Q: The target is a thioredoxin family protein from Candidatus Saccharibacteria, with this sequence: MRVVMVYREKSEHRMAVETFLREYRYRTGREIETLDPDTREGVAFCRLYDIVEYPTIVAVTDDGVLYQRWRGAQLPTINEVQSAALA

The starting minibinder has this sequence: SNGETEAEVIERLIRFVDERRLPEELRRAVREMRRLSGPRLGKAARDAYWLAVRLVPDDEILDGAGTILNELLRVADRDAEEAERRARRRQ

Predicted starting complex, target first:
Amino acid sequence: MRVVMVYREKSEHRMAVETFLREYRYRTGREIETLDPDTREGVAFCRLYDIVEYPTIVAVTDDGVLYQRWRGAQLPTINEVQSAALA
Amino acid sequence: SNGETEAEVIERLIRFVDERRLPEELRRAVREMRRLSGPRLGKAARDAYWLAVRLVPDDEILDGAGTILNELLRVADRDAEEAERRARRRQ
């Protein structure tokens, strides 16, 4: 499972997102990939998975199929994301 | 538009990449789709989109390719949903 955090560094959500990313790394020993929705890659990713608000976390299978999505500023728990990553 | 088959969308994509002489790796990836269906076609289409993002510098051309690839994914998803509906009716 590939887990991606889509958010903007220049947004009011930056600190909450980066705190989440740091805690995830500490508790799981794993990294969550980040994407800026305004880069070419970020635009393509958001178009492909219909991401229209930020922050958004997605878990995608090795074949690129959407497994789980969490939209908005109310971030999921680290356990929820870890469970999706290990599914 | 409505009713275009997977094969017709794939041929349109092949013409698109060939007419614009896009990088050979991308043209090969698109041609491989002729032999695919279902989930494997969906994966190939997503992989080709990522390849195009890396290899196609012109944003207008990339958008055109992306539009056709997303159309192919919608057609493939429609076929998968129909197959699931049929399977559920037997339960």
């Amino acid at each position: 499972m590939r887990v991606v955090m889509v958010y903007r560094e220049k947004s009011e959500h930056r600190m909450a997102v980066e705190t989440f990313l740091r805690e995830y790394r500490y508790r799981t020993g794993r990294e969550i990939e980040t994407l800026d929705p305004d880069t070419r890659e970020g635009v393509a990713f958001c178009r492909l998975y219909d991401i229209v608000e930020y922050p958004t976390i997605v878990a995608v299978t090795d074949d690129g199929v959407l497994y789980q999505r969490w939209r908005g500023a109310q971030l999921p728990t680290i356990n929820e994301v870890q469970s999706a990553a290990l599914a | 538009s409505n009713g275009e088959t997977e094969a017709e969308v794939i041929e349109r994509l092949i013409r698109f990449v060939d007419e614009r002489r896009l990088p050979e790796e991308l043209r090969r990836a698109v041609r491989e789709m002729r032999r695919l269906s279902g989930p494997r076609l969906g994966k190939a289409a997503r992989d080709a989109y990522w390849l195009a993002v890396r290899l196609v510098p012109d944003d207008e051309i990339l958008d055109g390719a992306g539009t056709i690839l997303n159309e192919l994914l919608r057609v493939a998803d429609r076929d998968a949903e129909e197959a699931e509906r049929r399977a559920r009716r037997r339960q």

A: All structures and binding changes discussed here are computed predictions of the interface, not measurements.

Q: Is binding to the target enhanced by the binder's Tyr49Ile+Val53Trp+Pro57Tyr variant?

A: No, predicted binding is greatly diminished. In the starting design, Tyr49 on the binder's third helix rests against target Ala44, Arg47 and Leu48. The backbone of binder Val53 hydrogen-bonds to target Arg40, which Pro57 in the next loop only grazes. The candidate has no reliable placement on the target, so its new contacts are unknown, and no single replacement can be blamed. The starting design remains the current lead.

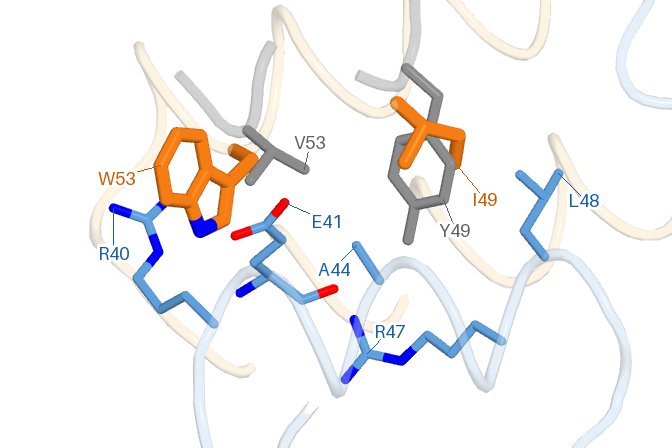
Binder replacements Val53Trp and Tyr49Ile near target Arg40, Glu41, Ala44, Arg47 and Leu48, with old side chains gray, new ones orange and target residues blue. Each close-up shows one of several predicted models, with close polar atoms joined by dashes; the text counts only contacts that most of the models share.

Q: Is Tyr49Val expected to increase the binder's affinity for the target?

A: No; a large decrease is expected, and the lead is unchanged. Valine is much shorter than tyrosine and less favorable in a helix. In this sequence, giving up the ring's packing against target Ala44, Arg47 and Leu48 may leave too little support, though there is no dependable bound structure to confirm it.

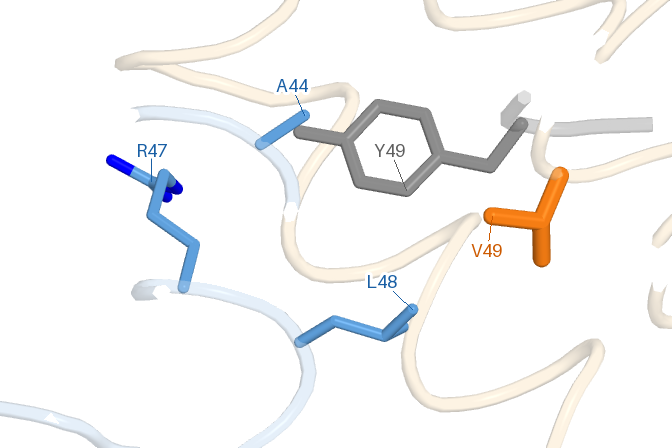
Binder replacement Tyr49Val beside target Ala44, Arg47 and Leu48.

Q: Does Tyr49Val+Val53Asp make this a weaker binder?

A: Yes, a far weaker one by prediction, so it is set aside. No convincing complex forms. Tyr49Val alone already does that to this lead, so the aspartate's own effect is hidden. It offers no rescue, and a negative charge near target Glu41 could be a further burden.

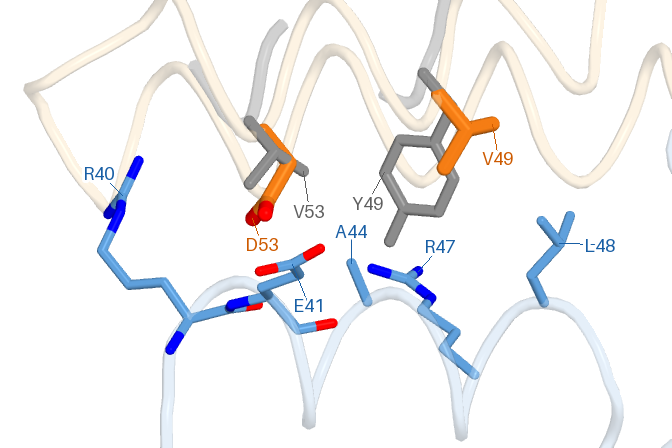
Tyr49Val+Val53Asp laid onto the earlier design's pose, with target Arg40, Glu41, Ala44, Arg47 and Leu48.

Q: Does Arg46Val+Leu62Arg enhance binding?

A: No, modelled binding is sharply diminished, and neither replacement is kept. Binder Arg46, on the third helix, lies against target Leu48 and Gly64 and hydrogen-bonds to the backbone of target Asp63 and Gly64. A valine side chain cannot make those bonds. On the binder's fourth helix, Leu62 brushes target Arg40, where another arginine might be repelled. Either change could explain why the candidate finds no settled position.

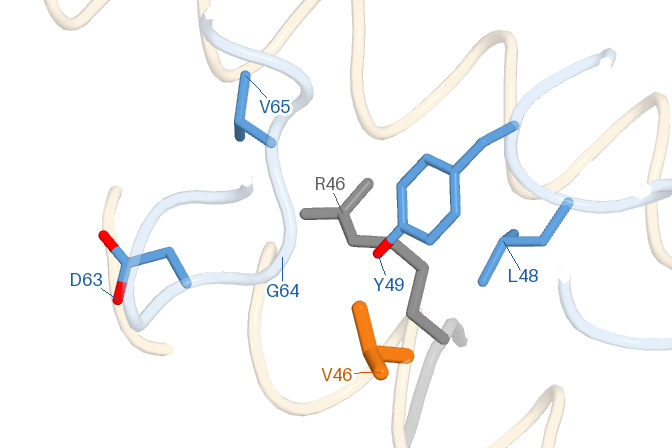
Binder replacement Arg46Val with target Leu48, Tyr49, Asp63, Gly64 and Val65.

Q: Should Lys43Arg+Arg46Lys+Leu62Val increase affinity?

A: No; a steep decrease is expected, and the lead stands. Binder Lys43 and Leu62 make only glancing contact with target Asp63 and Arg40, respectively. That makes position 46 the natural suspect, since lysine keeps the charge but lacks arginine's broad, hydrogen-bonding guanidinium group. With the replacements combined and the binding mode uncertain, this remains an inference.

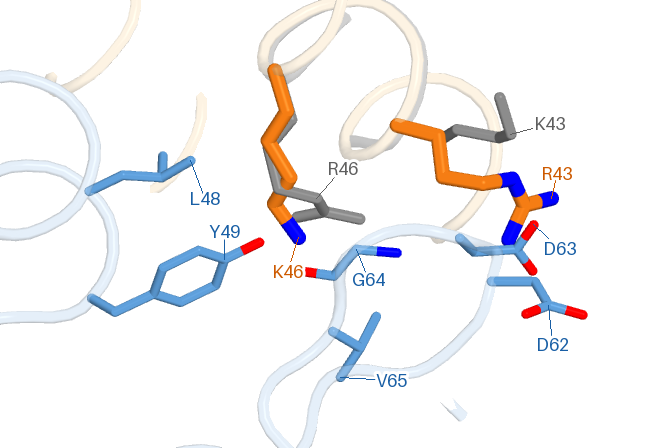
Arg46Lys and Lys43Arg laid onto the earlier design's pose, near target Leu48, Asp62, Asp63, Gly64 and Val65.

Q: Is the binder weaker with Pro39Arg+Trp50Phe?

A: Not weaker; it is predicted to be stronger, and it becomes the current lead. Binder Pro39 has no lasting target contact, whereas Arg39 reaches from the third helix to target Val65. Phe50 covers the same target residues as the tryptophan, namely Glu41, Ala44, Phe45 and Leu48, so the smaller ring seems sufficient for this largely hydrophobic patch. Binder Tyr49 also gains a hydrogen bond to target Arg47. The credit belongs to the pair, as neither replacement appears alone.

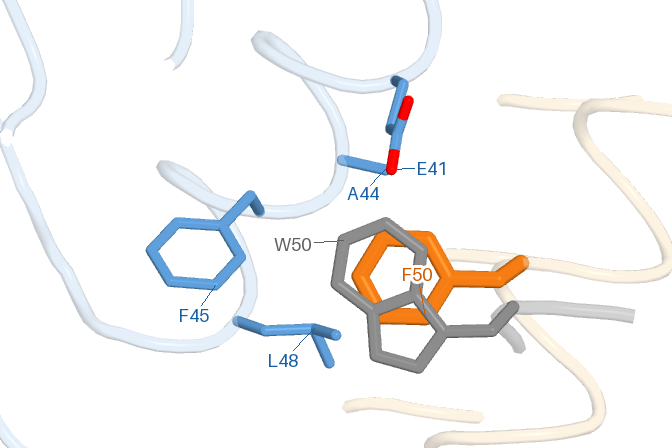
Binder replacement Trp50Phe with target Glu41, Ala44, Phe45 and Leu48.

Q: Is binding enhanced by Phe50Val+Pro57Gln+Gly66Glu?

A: No, it is heavily diminished in the prediction, and the candidate is dropped. Binder Pro57 and Gly66 only skim target Arg40 and Arg47, respectively, while Phe50 sits in the middle of the interface. Valine probably cannot cover the surface that the ring does, but without a credible complex the other replacements cannot be cleared.

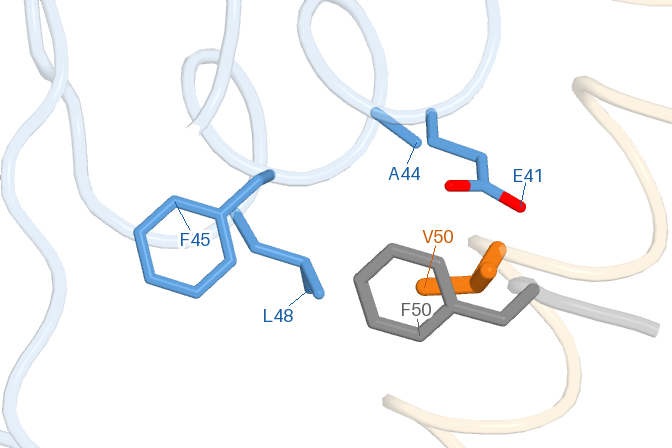
Binder replacement Phe50Val with target Glu41, Ala44, Phe45 and Leu48.

Q: Is Val53Glu expected to raise affinity?

A: No; a large drop is expected, so valine stays. In the current lead, Val53 both presses against target Arg40 and hydrogen-bonds to it through the backbone. Glutamate might look like a partner for that arginine, but target Glu41 is next door. Repulsion, or the cost of partly burying a charge, may be why no clear binding mode emerges.

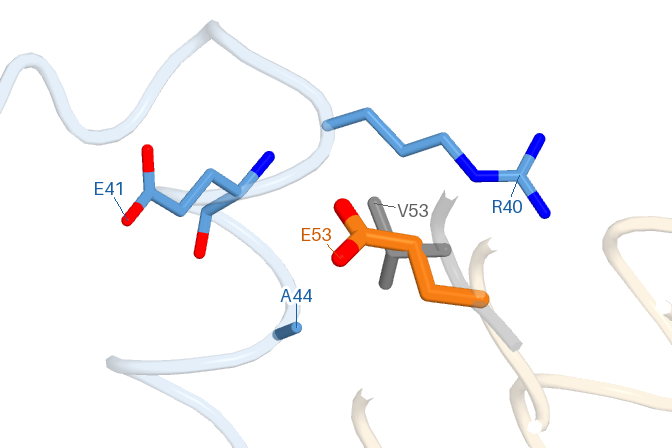
Binder replacement Val53Glu near target Arg40, Glu41 and Ala44.

Q: Does Lys43Tyr+Pro57Trp weaken the binder?

A: Yes, it is computed to be much weaker, and the lead holds. Binder Lys43 lies against target Asp63, a suitable neighbor for a positive charge, and Pro57 sits at the edge of target Arg40. The bulky aromatics remove both that charge and proline's restraint on the loop. Either loss might matter, but the candidate's placement is too uncertain to tell.

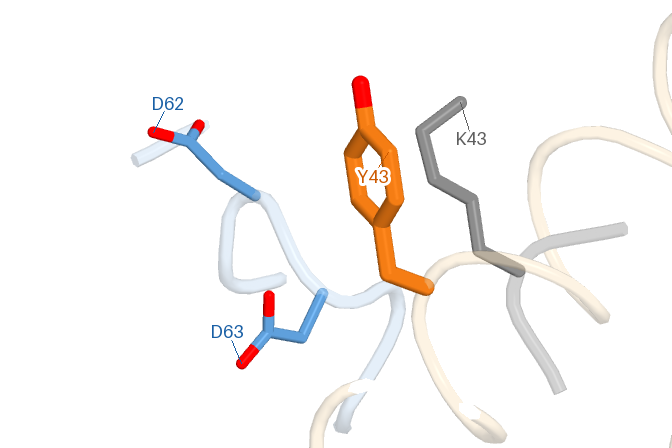
Binder replacement Lys43Tyr beside target Asp62 and Asp63.

Q: Does the Arg35Gly+Tyr49Val variant enhance binding?

A: Yes, predicted binding is enhanced, making this the current lead. The contacts do not explain it. Position 35, on the binder's second helix, has no steady target contact before or after. Val49 gives up tyrosine's packing and its hydrogen bond to target Arg47, and merely grazes target Ala44. Since Tyr49Val alone is very unfavorable in the starting design, its effect appears to depend on its company, here Gly35, Arg39 and Phe50.

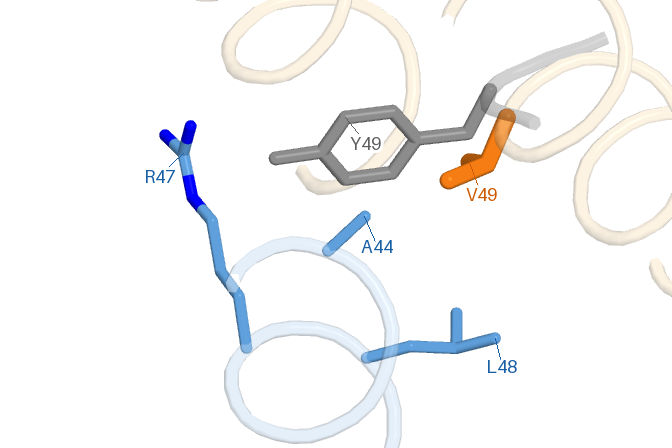
Binder replacement Tyr49Val with target Ala44, Arg47 and Leu48.

Q: Is an increase in affinity expected from Leu62Glu+Thr67Asn?

A: No; a major decrease is expected, and both are discarded. Thr67, on the binder's fourth helix, hydrogen-bonds to target Arg47, and asparagine may have the wrong geometry to take over. Glutamate at binder position 62 could in principle pair with target Arg40, but there is no trustworthy complex to show this or to separate the two effects.

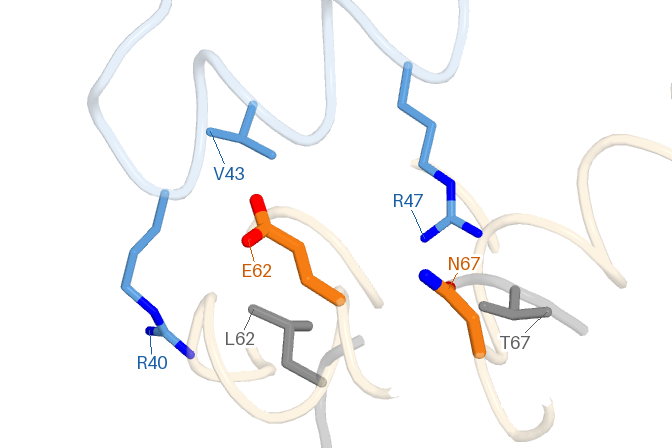
Leu62Glu+Thr67Asn laid onto the earlier design's pose, with target Arg40, Val43 and Arg47.

Q: Does Ser1Asn+Val53Ala+Leu73Val make a weaker binder?

A: Not weaker; stronger, in fact, by prediction, and all three pass into the current lead. Binder residue 1 makes no steady target contact in either form. Ala53 keeps the backbone hydrogen bond to target Arg40 but loses valine's packing on Arg40 and Glu41, while Val73 on the fourth helix meets target Leu48 as leucine does. Elsewhere, binder Val49 settles against target Ala44, binder Asp63 gains a backbone hydrogen bond with target Arg47, and binder Phe50 loses touch with target Glu41. This suggests a subtle reseating, which cannot be assigned to any one replacement.

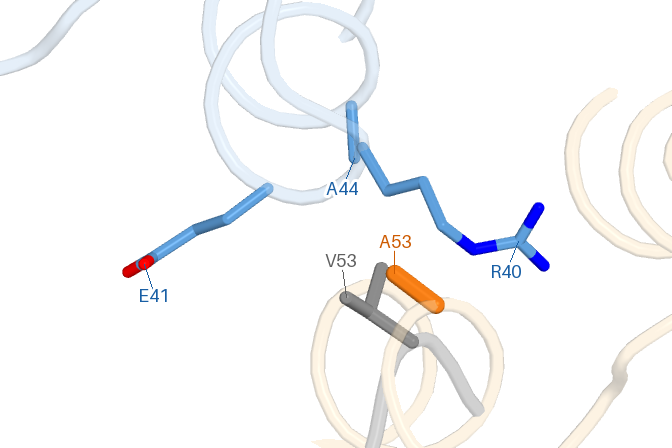
Binder replacement Val53Ala near target Arg40, Glu41 and Ala44.

Q: Is binding enhanced by Ile10Val?

A: No, modelled binding is essentially unaltered, so isoleucine stays. Position 10 is on the binder's first helix, and neither side chain engages the target.

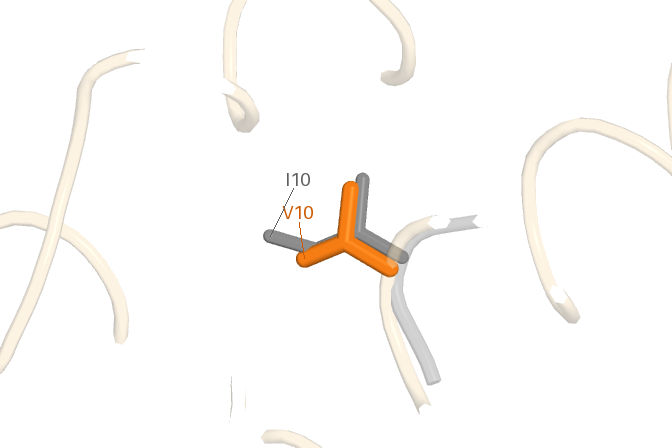
Binder replacement Ile10Val, with no target residue close enough to draw.

Q: Should Arg21Glu+Gly66Leu+Glu81Arg increase affinity?

A: No; no real change is expected, and the lead is retained. Binder positions 21 and 81 make no lasting target contact, but Leu66 packs against target Ala44 and Arg47, where glycine hardly reaches. Binder Arg39 trades its contact with target Val65 for a salt bridge to target Asp63, and the backbone of binder Pro57 gains a hydrogen bond to target Arg40. Meanwhile, binder Phe50 loses target Ala44, and binder Asp63 loses its backbone bond with target Arg47. The gains and losses may simply cancel.

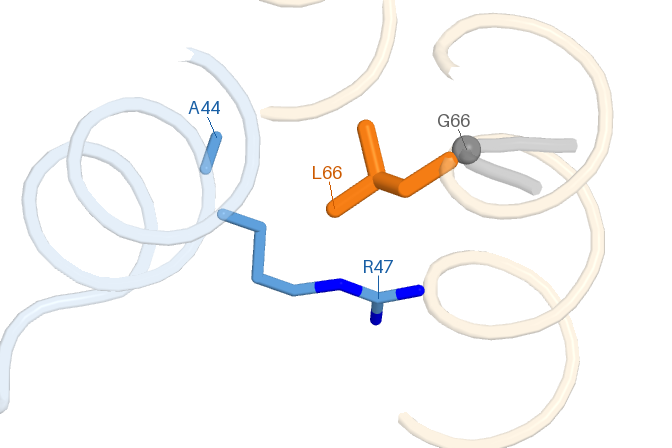
Binder replacement Gly66Leu beside target Ala44 and Arg47.

Q: Is the binder weakened by Arg46Lys+Val49Met+Leu62Glu?

A: Yes, it is predicted to be far weaker, and nothing is carried forward. In the lead, Arg46 fits against target Leu48, Gly64 and Val65 and hydrogen-bonds to the Gly64 backbone. Binder Val49 touches target Ala44, and Leu62 scarcely reaches target Arg40. The candidate has no well-defined bound position. Arg46Lys and Leu62Glu each appear in an earlier unfavorable combination, so both are suspect, though neither is isolated.

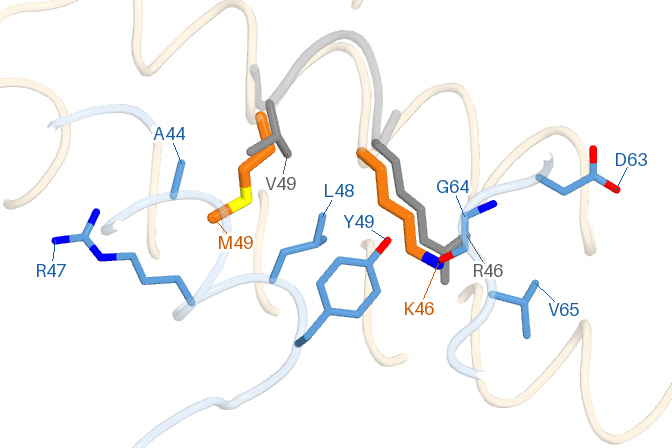
Binder replacements Arg46Lys and Val49Met near target Ala44, Arg47, Leu48, Gly64 and Val65.

Q: Does Arg88Lys enhance binding?

A: No, computed binding is about the same, and arginine is kept. The swap preserves a positive charge far along the binder's fourth helix, where neither residue holds on to the target.

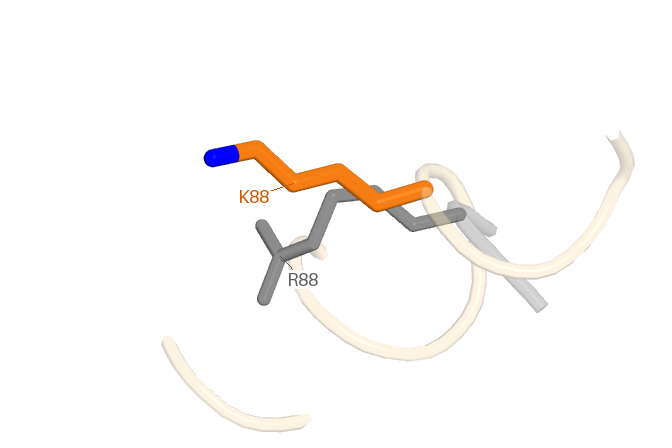
Binder replacement Arg88Lys, with no target residue near enough to show.

Q: Is Ala53Val expected to increase affinity?

A: Yes, an increase is expected, and this becomes the current lead. Val53 keeps the backbone hydrogen bond to target Arg40, and its extra methyl groups restore packing against Arg40 and Glu41. Binder Phe50 regains target Glu41, although binder Val49 loses its packing on target Ala44. This single replacement suggests that the earlier Ser1Asn+Val53Ala+Leu73Val candidate improves despite its alanine.

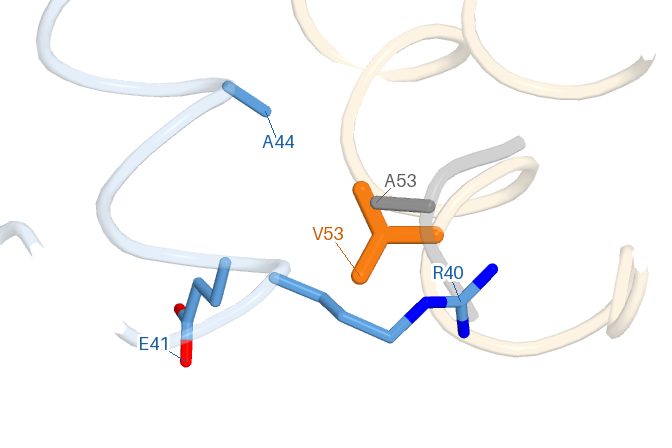
Binder replacement Ala53Val near target Arg40, Glu41 and Ala44.

Q: Which candidate ranks best overall?

A: That last one, which has a confidently modelled interface and is predicted to bind far better than the start. It carries Ser1Asn+Arg35Gly+Pro39Arg+Tyr49Val+Trp50Phe+Leu73Val, giving this sequence: NNGETEAEVIERLIRFVDERRLPEELRRAVREMRGLSGRRLGKAARDAVFLAVRLVPDDEILDGAGTILNELVRVADRDAEEAERRARRRQ

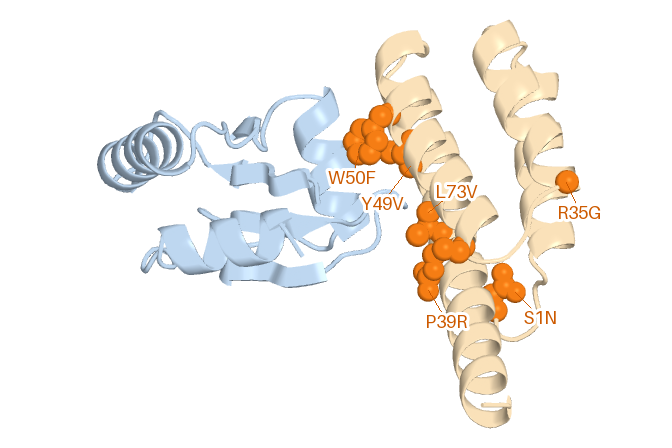
The whole final complex, with the target pale blue, the binder pale orange and the side chains that differ from the start as orange spheres.

Q: What does this target want from a binder?

A: The predictions favor a hydrophobic center with polar contacts around it. At the center, an aromatic ring at binder position 50 covers target Glu41, Ala44, Phe45 and Leu48, with an aliphatic residue at 73 also meeting Leu48. At binder position 53, valine is preferred to both alanine and glutamate for packing beside target Arg40 and Glu41.

Toward the target's loop, the favored design uses Arg46 to hydrogen-bond to the Gly64 backbone, while binder Arg39 and Lys43 rest on target Val65 and Asp63. The target's arginines take polar partners. Arg40 forms a salt bridge with binder Asp59 and bonds to the backbones of binder Val53 and Val56, and Arg47 hydrogen-bonds with binder Asp63 and Thr67.

The predictions argue against an acidic residue at binder position 53. They also disfavor replacing Lys43, Arg46, Pro57, Leu62 or Thr67, or removing the ring at 50, though that evidence comes only from combined replacements. Position 49 depends on context, with valine very costly in the starting design yet present in the best one. Conservative swaps away from the interface, at 10 and 88, leave predicted binding much as it is.